# Reshaping a nanobody's interface with a (2Fe-2S)-binding protein

The target is a (2Fe-2S)-binding protein from Terriglobia: MPLVKVGSRSELPPGAMAGVTAGGSTLVLCHANGEVHALEGVCPHREGPLAHGALHGNWIVCPWHAWEFDCVTGANDYNPEIRLKKYAVTIQDDDIFVDLS

The starting binder is a 123-residue nanobody: QVQLQESGGGLVQAGSSLRLACAATGSIFGIVETGWYRQAPGKQRGMVAIIKSDGSTDYADSVKGRFTISRDNAKNTVYLQMNSLKPEDTATYYCHALKVLREPDYVAELQYWGQGTQVTVSS

In silico complex, binder last:
Amino acid sequence: MPLVKVGSRSELPPGAMAGVTAGGSTLVLCHANGEVHALEGVCPHREGPLAHGALHGNWIVCPWHAWEFDCVTGANDYNPEIRLKKYAVTIQDDDIFVDLS
Amino acid sequence: QVQLQESGGGLVQAGSSLRLACAATGSIFGIVETGWYRQAPGKQRGMVAIIKSDGSTDYADSVKGRFTISRDNAKNTVYLQMNSLKPEDTATYYCHALKVLREPDYVAELQYWGQGTQVTVSS
Repeated sequence: MPLVKVGSRSELPPGAMAGVTAGGSTLVLCHANGEVHALEGVCPHREGPLAHGALHGNWIVCPWHAWEFDCVTGANDYNPEIRLKKYAVTIQDDDIFVDLS
Repeated sequence: QVQLQESGGGLVQAGSSLRLACAATGSIFGIVETGWYRQAPGKQRGMVAIIKSDGSTDYADSVKGRFTISRDNAKNTVYLQMNSLKPEDTATYYCHALKVLREPDYVAELQYWGQGTQVTVSS
């Protein structure tokens, strides 16, 4: 199965983000509104590391140029045609899995 | 689970010095960087100084020559010596730690923040 463990729910409390490298992919995980989301972790603007930024509600704020992305949809706040790839998340007990295919 | 506790903030006059301390407790193995960030009202949180596990340091340009970051490994504590304080240094100062968790199938970068300590510099 293409699911890969990428973290623990207990290490990702509400409002937290984490950066993950798995299977050659760079991801950002965020816990917003009771759900864990996984998205590509590199800002499309200048490749800023999104996981080093801030999470304000649903909005991931890139630390380099403050571009904001909705962690639920991946969409940029200003131009929704710019969007991060999202990965399907499965949580089993404390384990967070994503489908990297 | 890493807990960071800041101390040493306060209200001081311009030109004064303060020393901030950040004590780390919990599962601190794997911390590769500790540092200080600051945020004034209405501003973004910005890097002030960082110290890496190899001892190398980096500073924001606005504090170079005035601030010094150091680490006491026996106490798991990182210090920020702030000299020649200016009103523009007024902010909430946050301790930050970056922990790397290496697993067989993934590498995670986990961020931990303290609650912040207020530094106010009056002219």

The site centres on the target's Met17–Ala22 strand, flanked by Lys5–Ser8, Glu11 and His52. The nanobody's CDR3 loop pairs with that strand, backbone to backbone, through Val107 and Glu109. Residues are numbered sequentially along each chain, not by an antibody scheme.

All structures and outcomes here are computed, with nothing measured in a lab. Each variant swaps binder residues in the baseline, the best design so far.

## 1. Ile28→Thr/Leu110→Tyr

Benchmarked against the starting design, Ile28→Thr/Leu110→Tyr ranks higher for predicted binding. Leu110 rests against target Glu11. Tyrosine keeps that contact, reaches Ala18 and hydrogen-bonds to the Ser8 backbone. Binder Lys99 gains a salt bridge to Glu11, while hydrogen bonds to target Ala51 and His52 disappear.

Position 28, in CDR1, has no lasting contact either way, so tyrosine is the likelier contributor, though this pair cannot establish that. Both swaps enter the baseline.

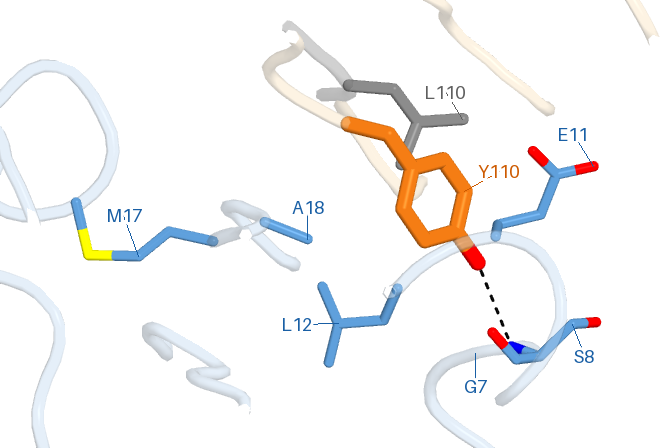
Leu110→Tyr, with the old side chain gray, the new one orange, and target residues including Ser8, Glu11 and Ala18 blue. Only one of the repeated predictions is pictured each time, with dashes for its possible hydrogen bonds; the text counts only contacts that most of the models share.

## 2. Ala108→Leu/Tyr112→Leu

Checked in silico, Ala108→Leu/Tyr112→Leu looks like a major downgrade. Ala108 only grazes the target, whereas leucine presses against its Ala18 and Val20. At 112, leucine gives up tyrosine's hydrogen bonds to target Glu11 and its contact with Pro13. Leu108 may be too long to sit beside the paired strands, but the two effects cannot be separated. The baseline stays.

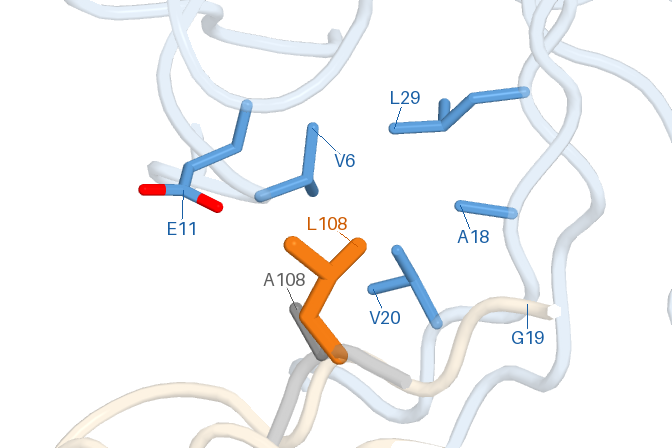
Ala108→Leu beside target Ala18, Gly19 and Val20.

## 3. Ala108→Tyr

With Ala108→Tyr, the predicted interaction is severely undermined. Alanine sits lightly against target Val6, Gly19 and Val20, and the tyrosine variant cannot be placed reliably. An aromatic ring plausibly overfills this space, although there are no dependable contacts to show it. The swap is dropped.

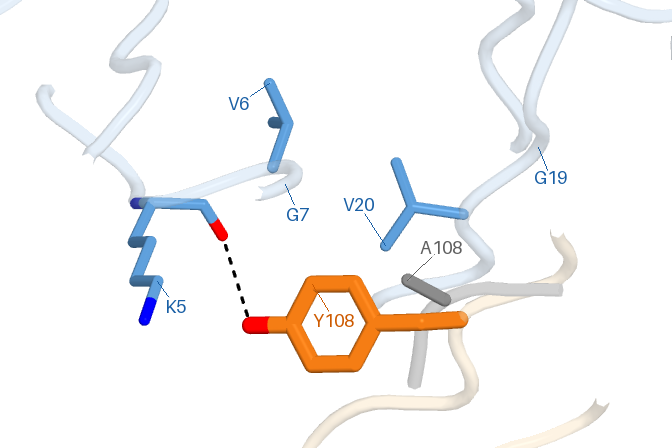
Ala108→Tyr near target Val6, Gly19 and Val20.

## 4. Ala108→Val

Against the target, Ala108→Val makes for a better predicted binder. Alanine's glancing touch becomes real packing against target Val20, although binder Tyr106 loses its own contact there. Valine is compact, hydrophobic and at home in strands, so it probably fills the gap without straining the backbone pairing. Val108 joins the baseline.

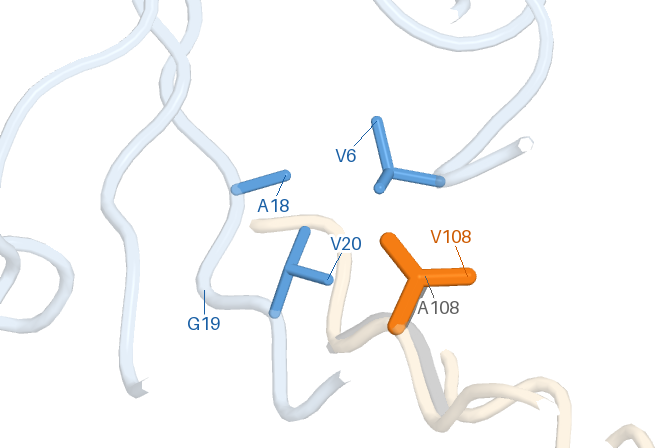
Ala108→Val with target Val6, Ala18, Gly19 and Val20.

## 5. Gln111→Arg

For modelled binding, Gln111→Arg is essentially inconsequential. Both residues bond to the backbone of target Met17 and lie against His52. Arginine adds a hydrogen bond to His52 but gives up packing with Met17, perhaps an even trade. The baseline keeps glutamine.

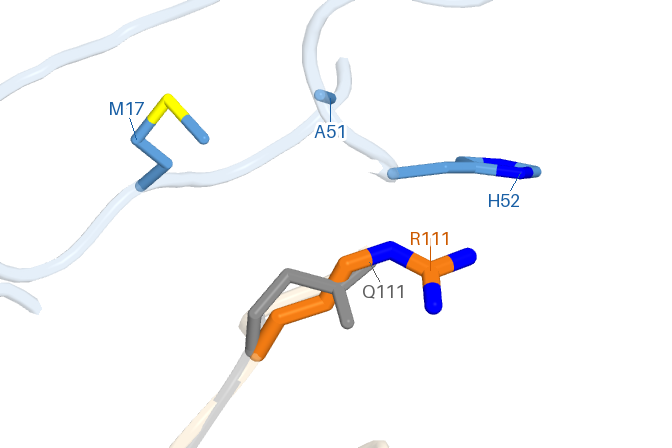
Gln111→Arg near target Met17, Ala51 and His52.

## 6. Thr34→Met/Tyr110→Ile

As computed, Thr34→Met/Tyr110→Ile is a large loss for binding. Thr34, in CDR1, has no regular contact, while Tyr110 engages target Ser8, Glu11 and Ala18. No trustworthy arrangement emerges for the variant. Losing tyrosine's ring and hydroxyl is a reasonable suspect, but methionine may also contribute. Neither swap is kept.

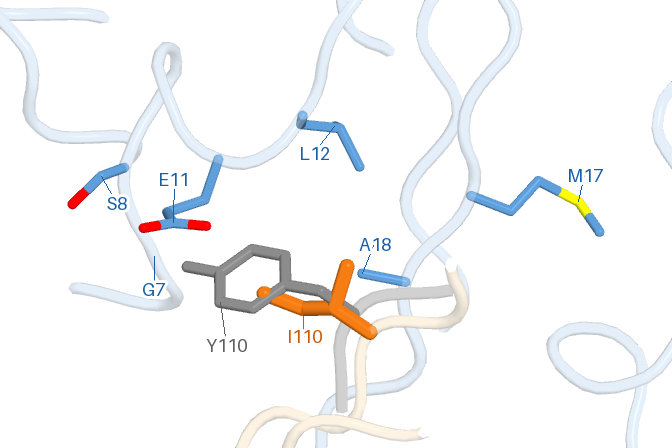
Tyr110→Ile beside target Ser8, Glu11 and Ala18.

## 7. Tyr110→Val

Compared with the baseline, Tyr110→Val ranks far lower for predicted binding. The complex is again too uncertain to read, but this time position 110 alone is responsible. Valine presumably cannot span target Glu11 and Ala18, and its side chain offers Ser8 no hydrogen bond. Tyrosine stays.

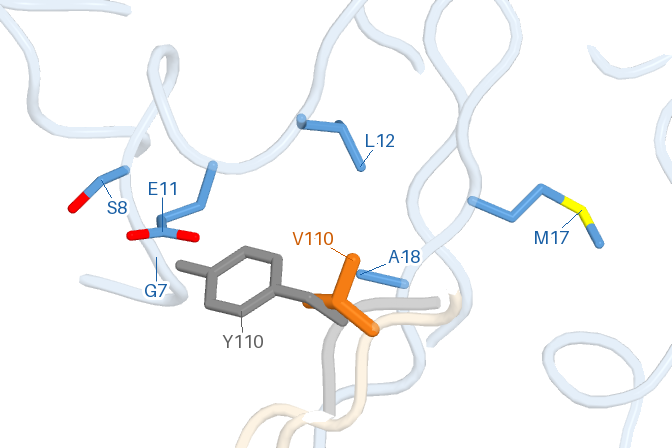
Tyr110→Val with target Ser8, Glu11 and Ala18.

## 8. Tyr110→Leu

In silico, Tyr110→Leu looks like a steep downgrade. Restoring the original leucine preserves contact with target Glu11 but forfeits Ala18 and the Ser8 hydrogen bond. Binder Lys99 also loses its salt bridge, and Gln111 its hold on target Met17. New framework contacts from Tyr37 and Gln44 do not compensate. This rejected reversal supports tyrosine's role in the first variant and suggests that it steadies neighbouring contacts.

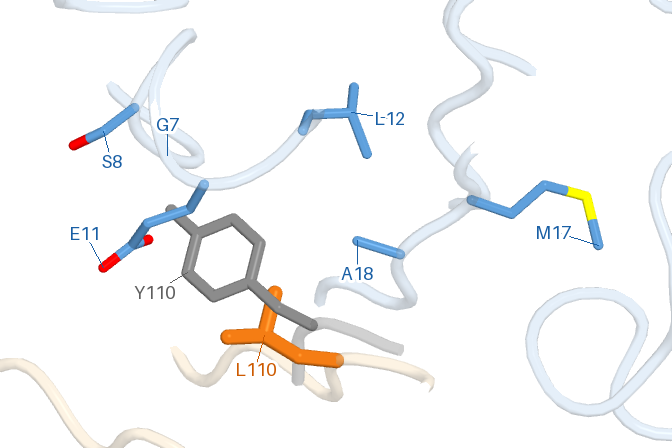
Tyr110→Leu near target Ser8, Glu11, Met17 and Ala18.

## 9. Tyr106→Gln

Tyr106→Gln greatly undermines the modelled interaction. This CDR3 tyrosine lies across target Lys5, Val6, Gly7 and Ala22. Glutamine replaces that packing with a hydrogen bond to the Lys5 backbone. A flexible amide seems a poor substitute for a broad ring over these largely nonpolar surfaces. The baseline is unchanged.

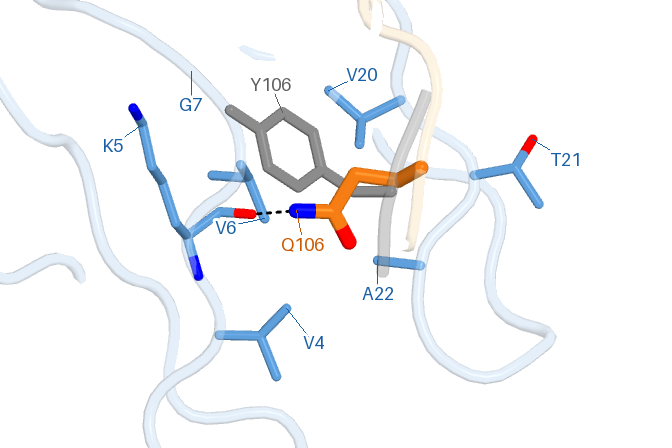
Tyr106→Gln beside target Lys5, Val6, Gly7 and Ala22.

## 10. Tyr110→Ser

Tyr110→Ser makes for a much worse predicted binder. Serine merely brushes target Ala18 and loses Ser8 and Glu11, while binder Gln111 comes away from target Met17. A hydroxyl alone appears insufficient without a ring to carry it outward and supply packing. The swap is discarded.

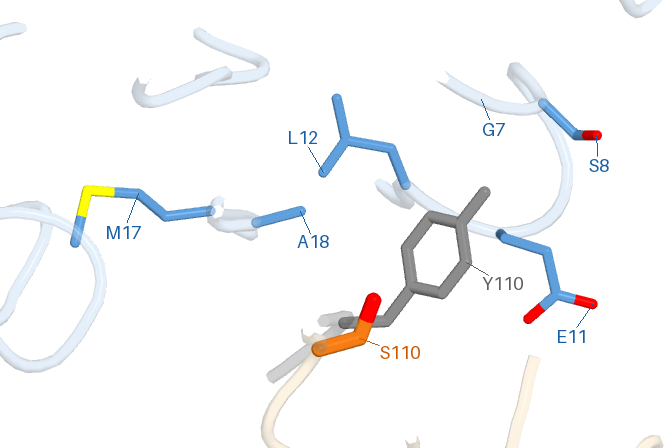
Tyr110→Ser with target Ser8, Glu11, Met17 and Ala18.

## 11. Ser27→Asp/Tyr106→Phe

For predicted binding, Ser27→Asp/Tyr106→Phe is harmful. Ser27, in CDR1, skims target Glu11, so aspartate brings two negative charges close together. Phenylalanine retains packing with target Lys5, Val6 and Ala22 but not Gly7, and binder Gln111 loses its Met17 contacts. Charge repulsion, the missing hydroxyl or both could be responsible. Neither swap carries forward.

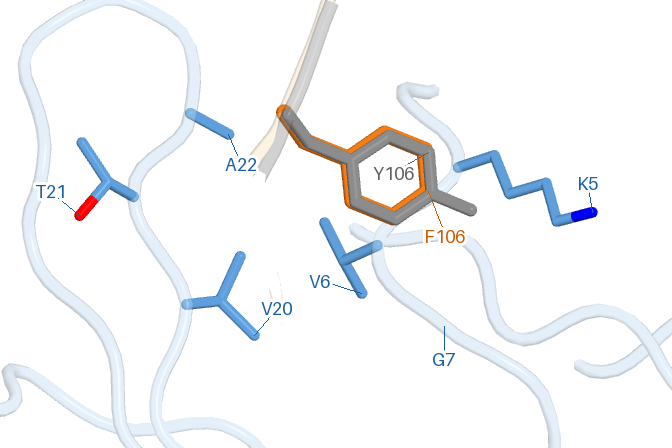
Tyr106→Phe near target Lys5, Val6, Gly7 and Ala22.

## 12. Leu101→Ile/Tyr112→Ile

By this prediction, Leu101→Ile/Tyr112→Ile is a gain for binding. Position 101 has no persistent contact before or after. At 112, isoleucine abandons tyrosine's hydrogen bonds to target Glu11 and its packing with Glu11 and Pro13, while binder Lys99 settles against Glu11.

These contacts do not readily explain the gain. Isoleucine's preference for extended backbones might help shape CDR3, but neither swap can be credited alone. Both enter the baseline.

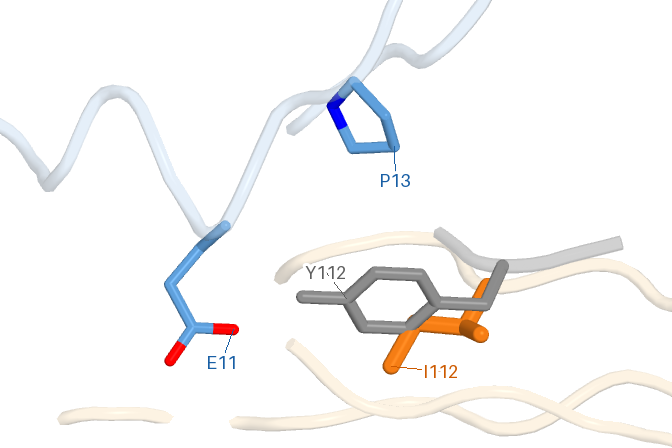
Tyr112→Ile beside target Glu11 and Pro13.

## 13. Tyr106→His/Gln111→Glu

Set against the new baseline, Tyr106→His/Gln111→Glu ranks far lower for computed binding. Tyr106 covers target Lys5, Val6 and Ala22, and Gln111 holds Met17. The variant has no reliable placement, so whether the smaller, more polar ring or the added negative charge matters more is unresolved. Both are dropped.

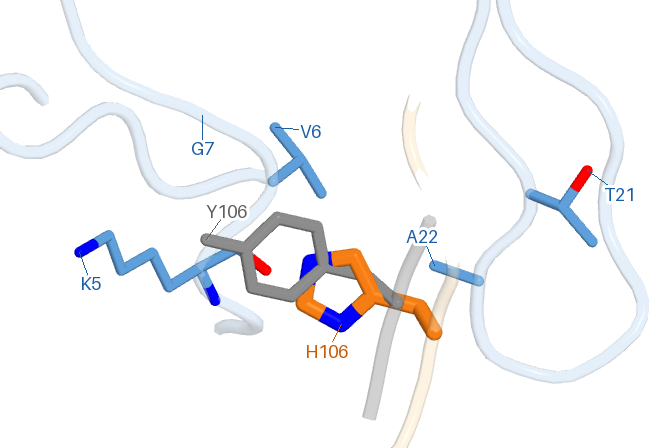
Tyr106→His, with the variant laid onto the earlier design's pose, near target Lys5, Val6 and Ala22.

## 14. Tyr106→Arg

Checked computationally, Tyr106→Arg looks like a downgrade. Arginine's long side chain preserves packing with target Lys5, Val6 and Ala22 and adds a hydrogen bond to the Lys5 backbone. It also puts a positive charge beside that lysine, which may outweigh the new bond. Tyr106 remains.

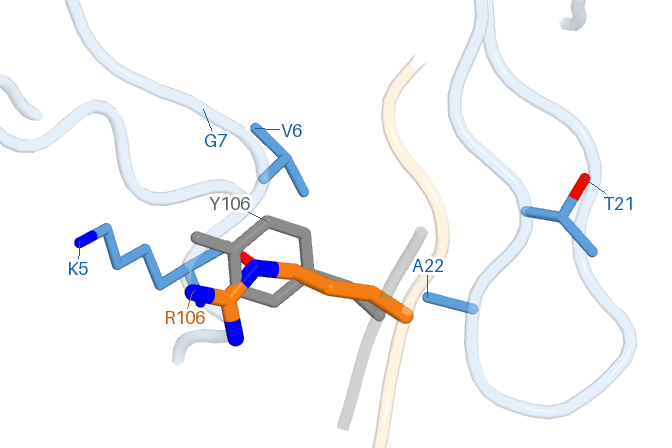
Tyr106→Arg with target Lys5, Val6 and Ala22.

## 15. Lys99→Thr/Val108→Tyr

With Lys99→Thr/Val108→Tyr, the expected interaction is badly undermined. Threonine loses the salt bridge to target Glu11. Tyr108 reaches beyond valine's Val20 contact to target Gly7, Ala18 and the Glu11 backbone, but the binder shifts and its Tyr110 loses Ser8, Glu11 and Ala18. The two tyrosines may compete for one surface, though the missing charge could matter too. The baseline stands.

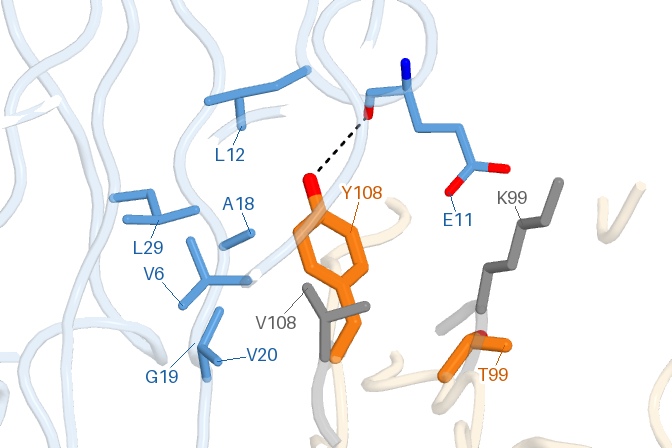
Lys99→Thr/Val108→Tyr near target Glu11, Ala18 and Val20.

## 16. Gln111→Ser

Gln111→Ser makes for a worse binder in the model. Serine keeps the backbone hydrogen bond to target Met17 but no longer packs against it. Arginine lost that packing without a clear penalty, yet engaged target His52, so this position probably needs enough length to reach one or the other. Glutamine is retained.

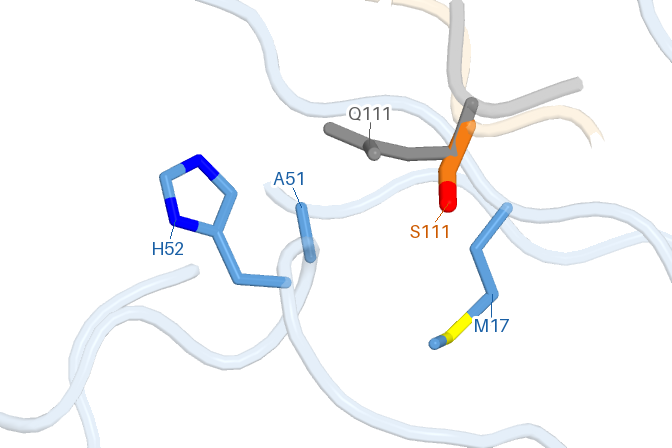
Gln111→Ser beside target Met17, Ala51 and His52.

## What this target wants

The best design is variant 12: QVQLQESGGGLVQAGSSLRLACAATGSTFGIVETGWYRQAPGKQRGMVAIIKSDGSTDYADSVKGRFTISRDNAKNTVYLQMNSLKPEDTATYYCHALKVIREPDYVVEYQIWGQGTQVTVSS

It carries Ile28→Thr/Leu101→Ile/Ala108→Val/Leu110→Tyr/Tyr112→Ile, ranks far above the start for predicted binding, and has a confidently modelled interface.

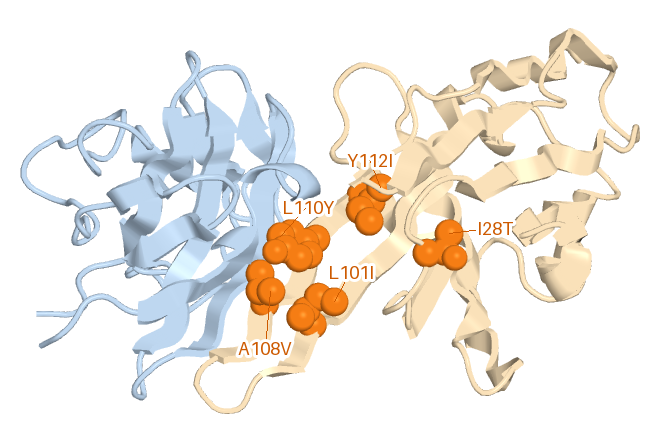
The final complex, with the target pale blue, the binder pale orange and side chains that differ from the start as orange spheres.

The predictions favor an extended CDR3 whose residues 107, 109 and 111 pair with the backbone of target Thr21, Gly19 and Met17. Along that stretch, they prefer tyrosine at 106 to cover target Lys5, Val6 and Ala22, compact valine at 108 against Val20, and tyrosine at 110 to link Ser8, Glu11 and Ala18. Binder position 111 suits a long polar side chain, glutamine or arginine. Lys99 complements target Glu11, although it is never swapped alone. Isoleucines at 101 and 112 are favored as a pair despite making no steady contact.

The predictions argue against replacing either interface tyrosine, putting a bulky residue at 108 or shortening 111. More tentatively, they discourage positive charge near target Lys5 and negative charge near target Glu11.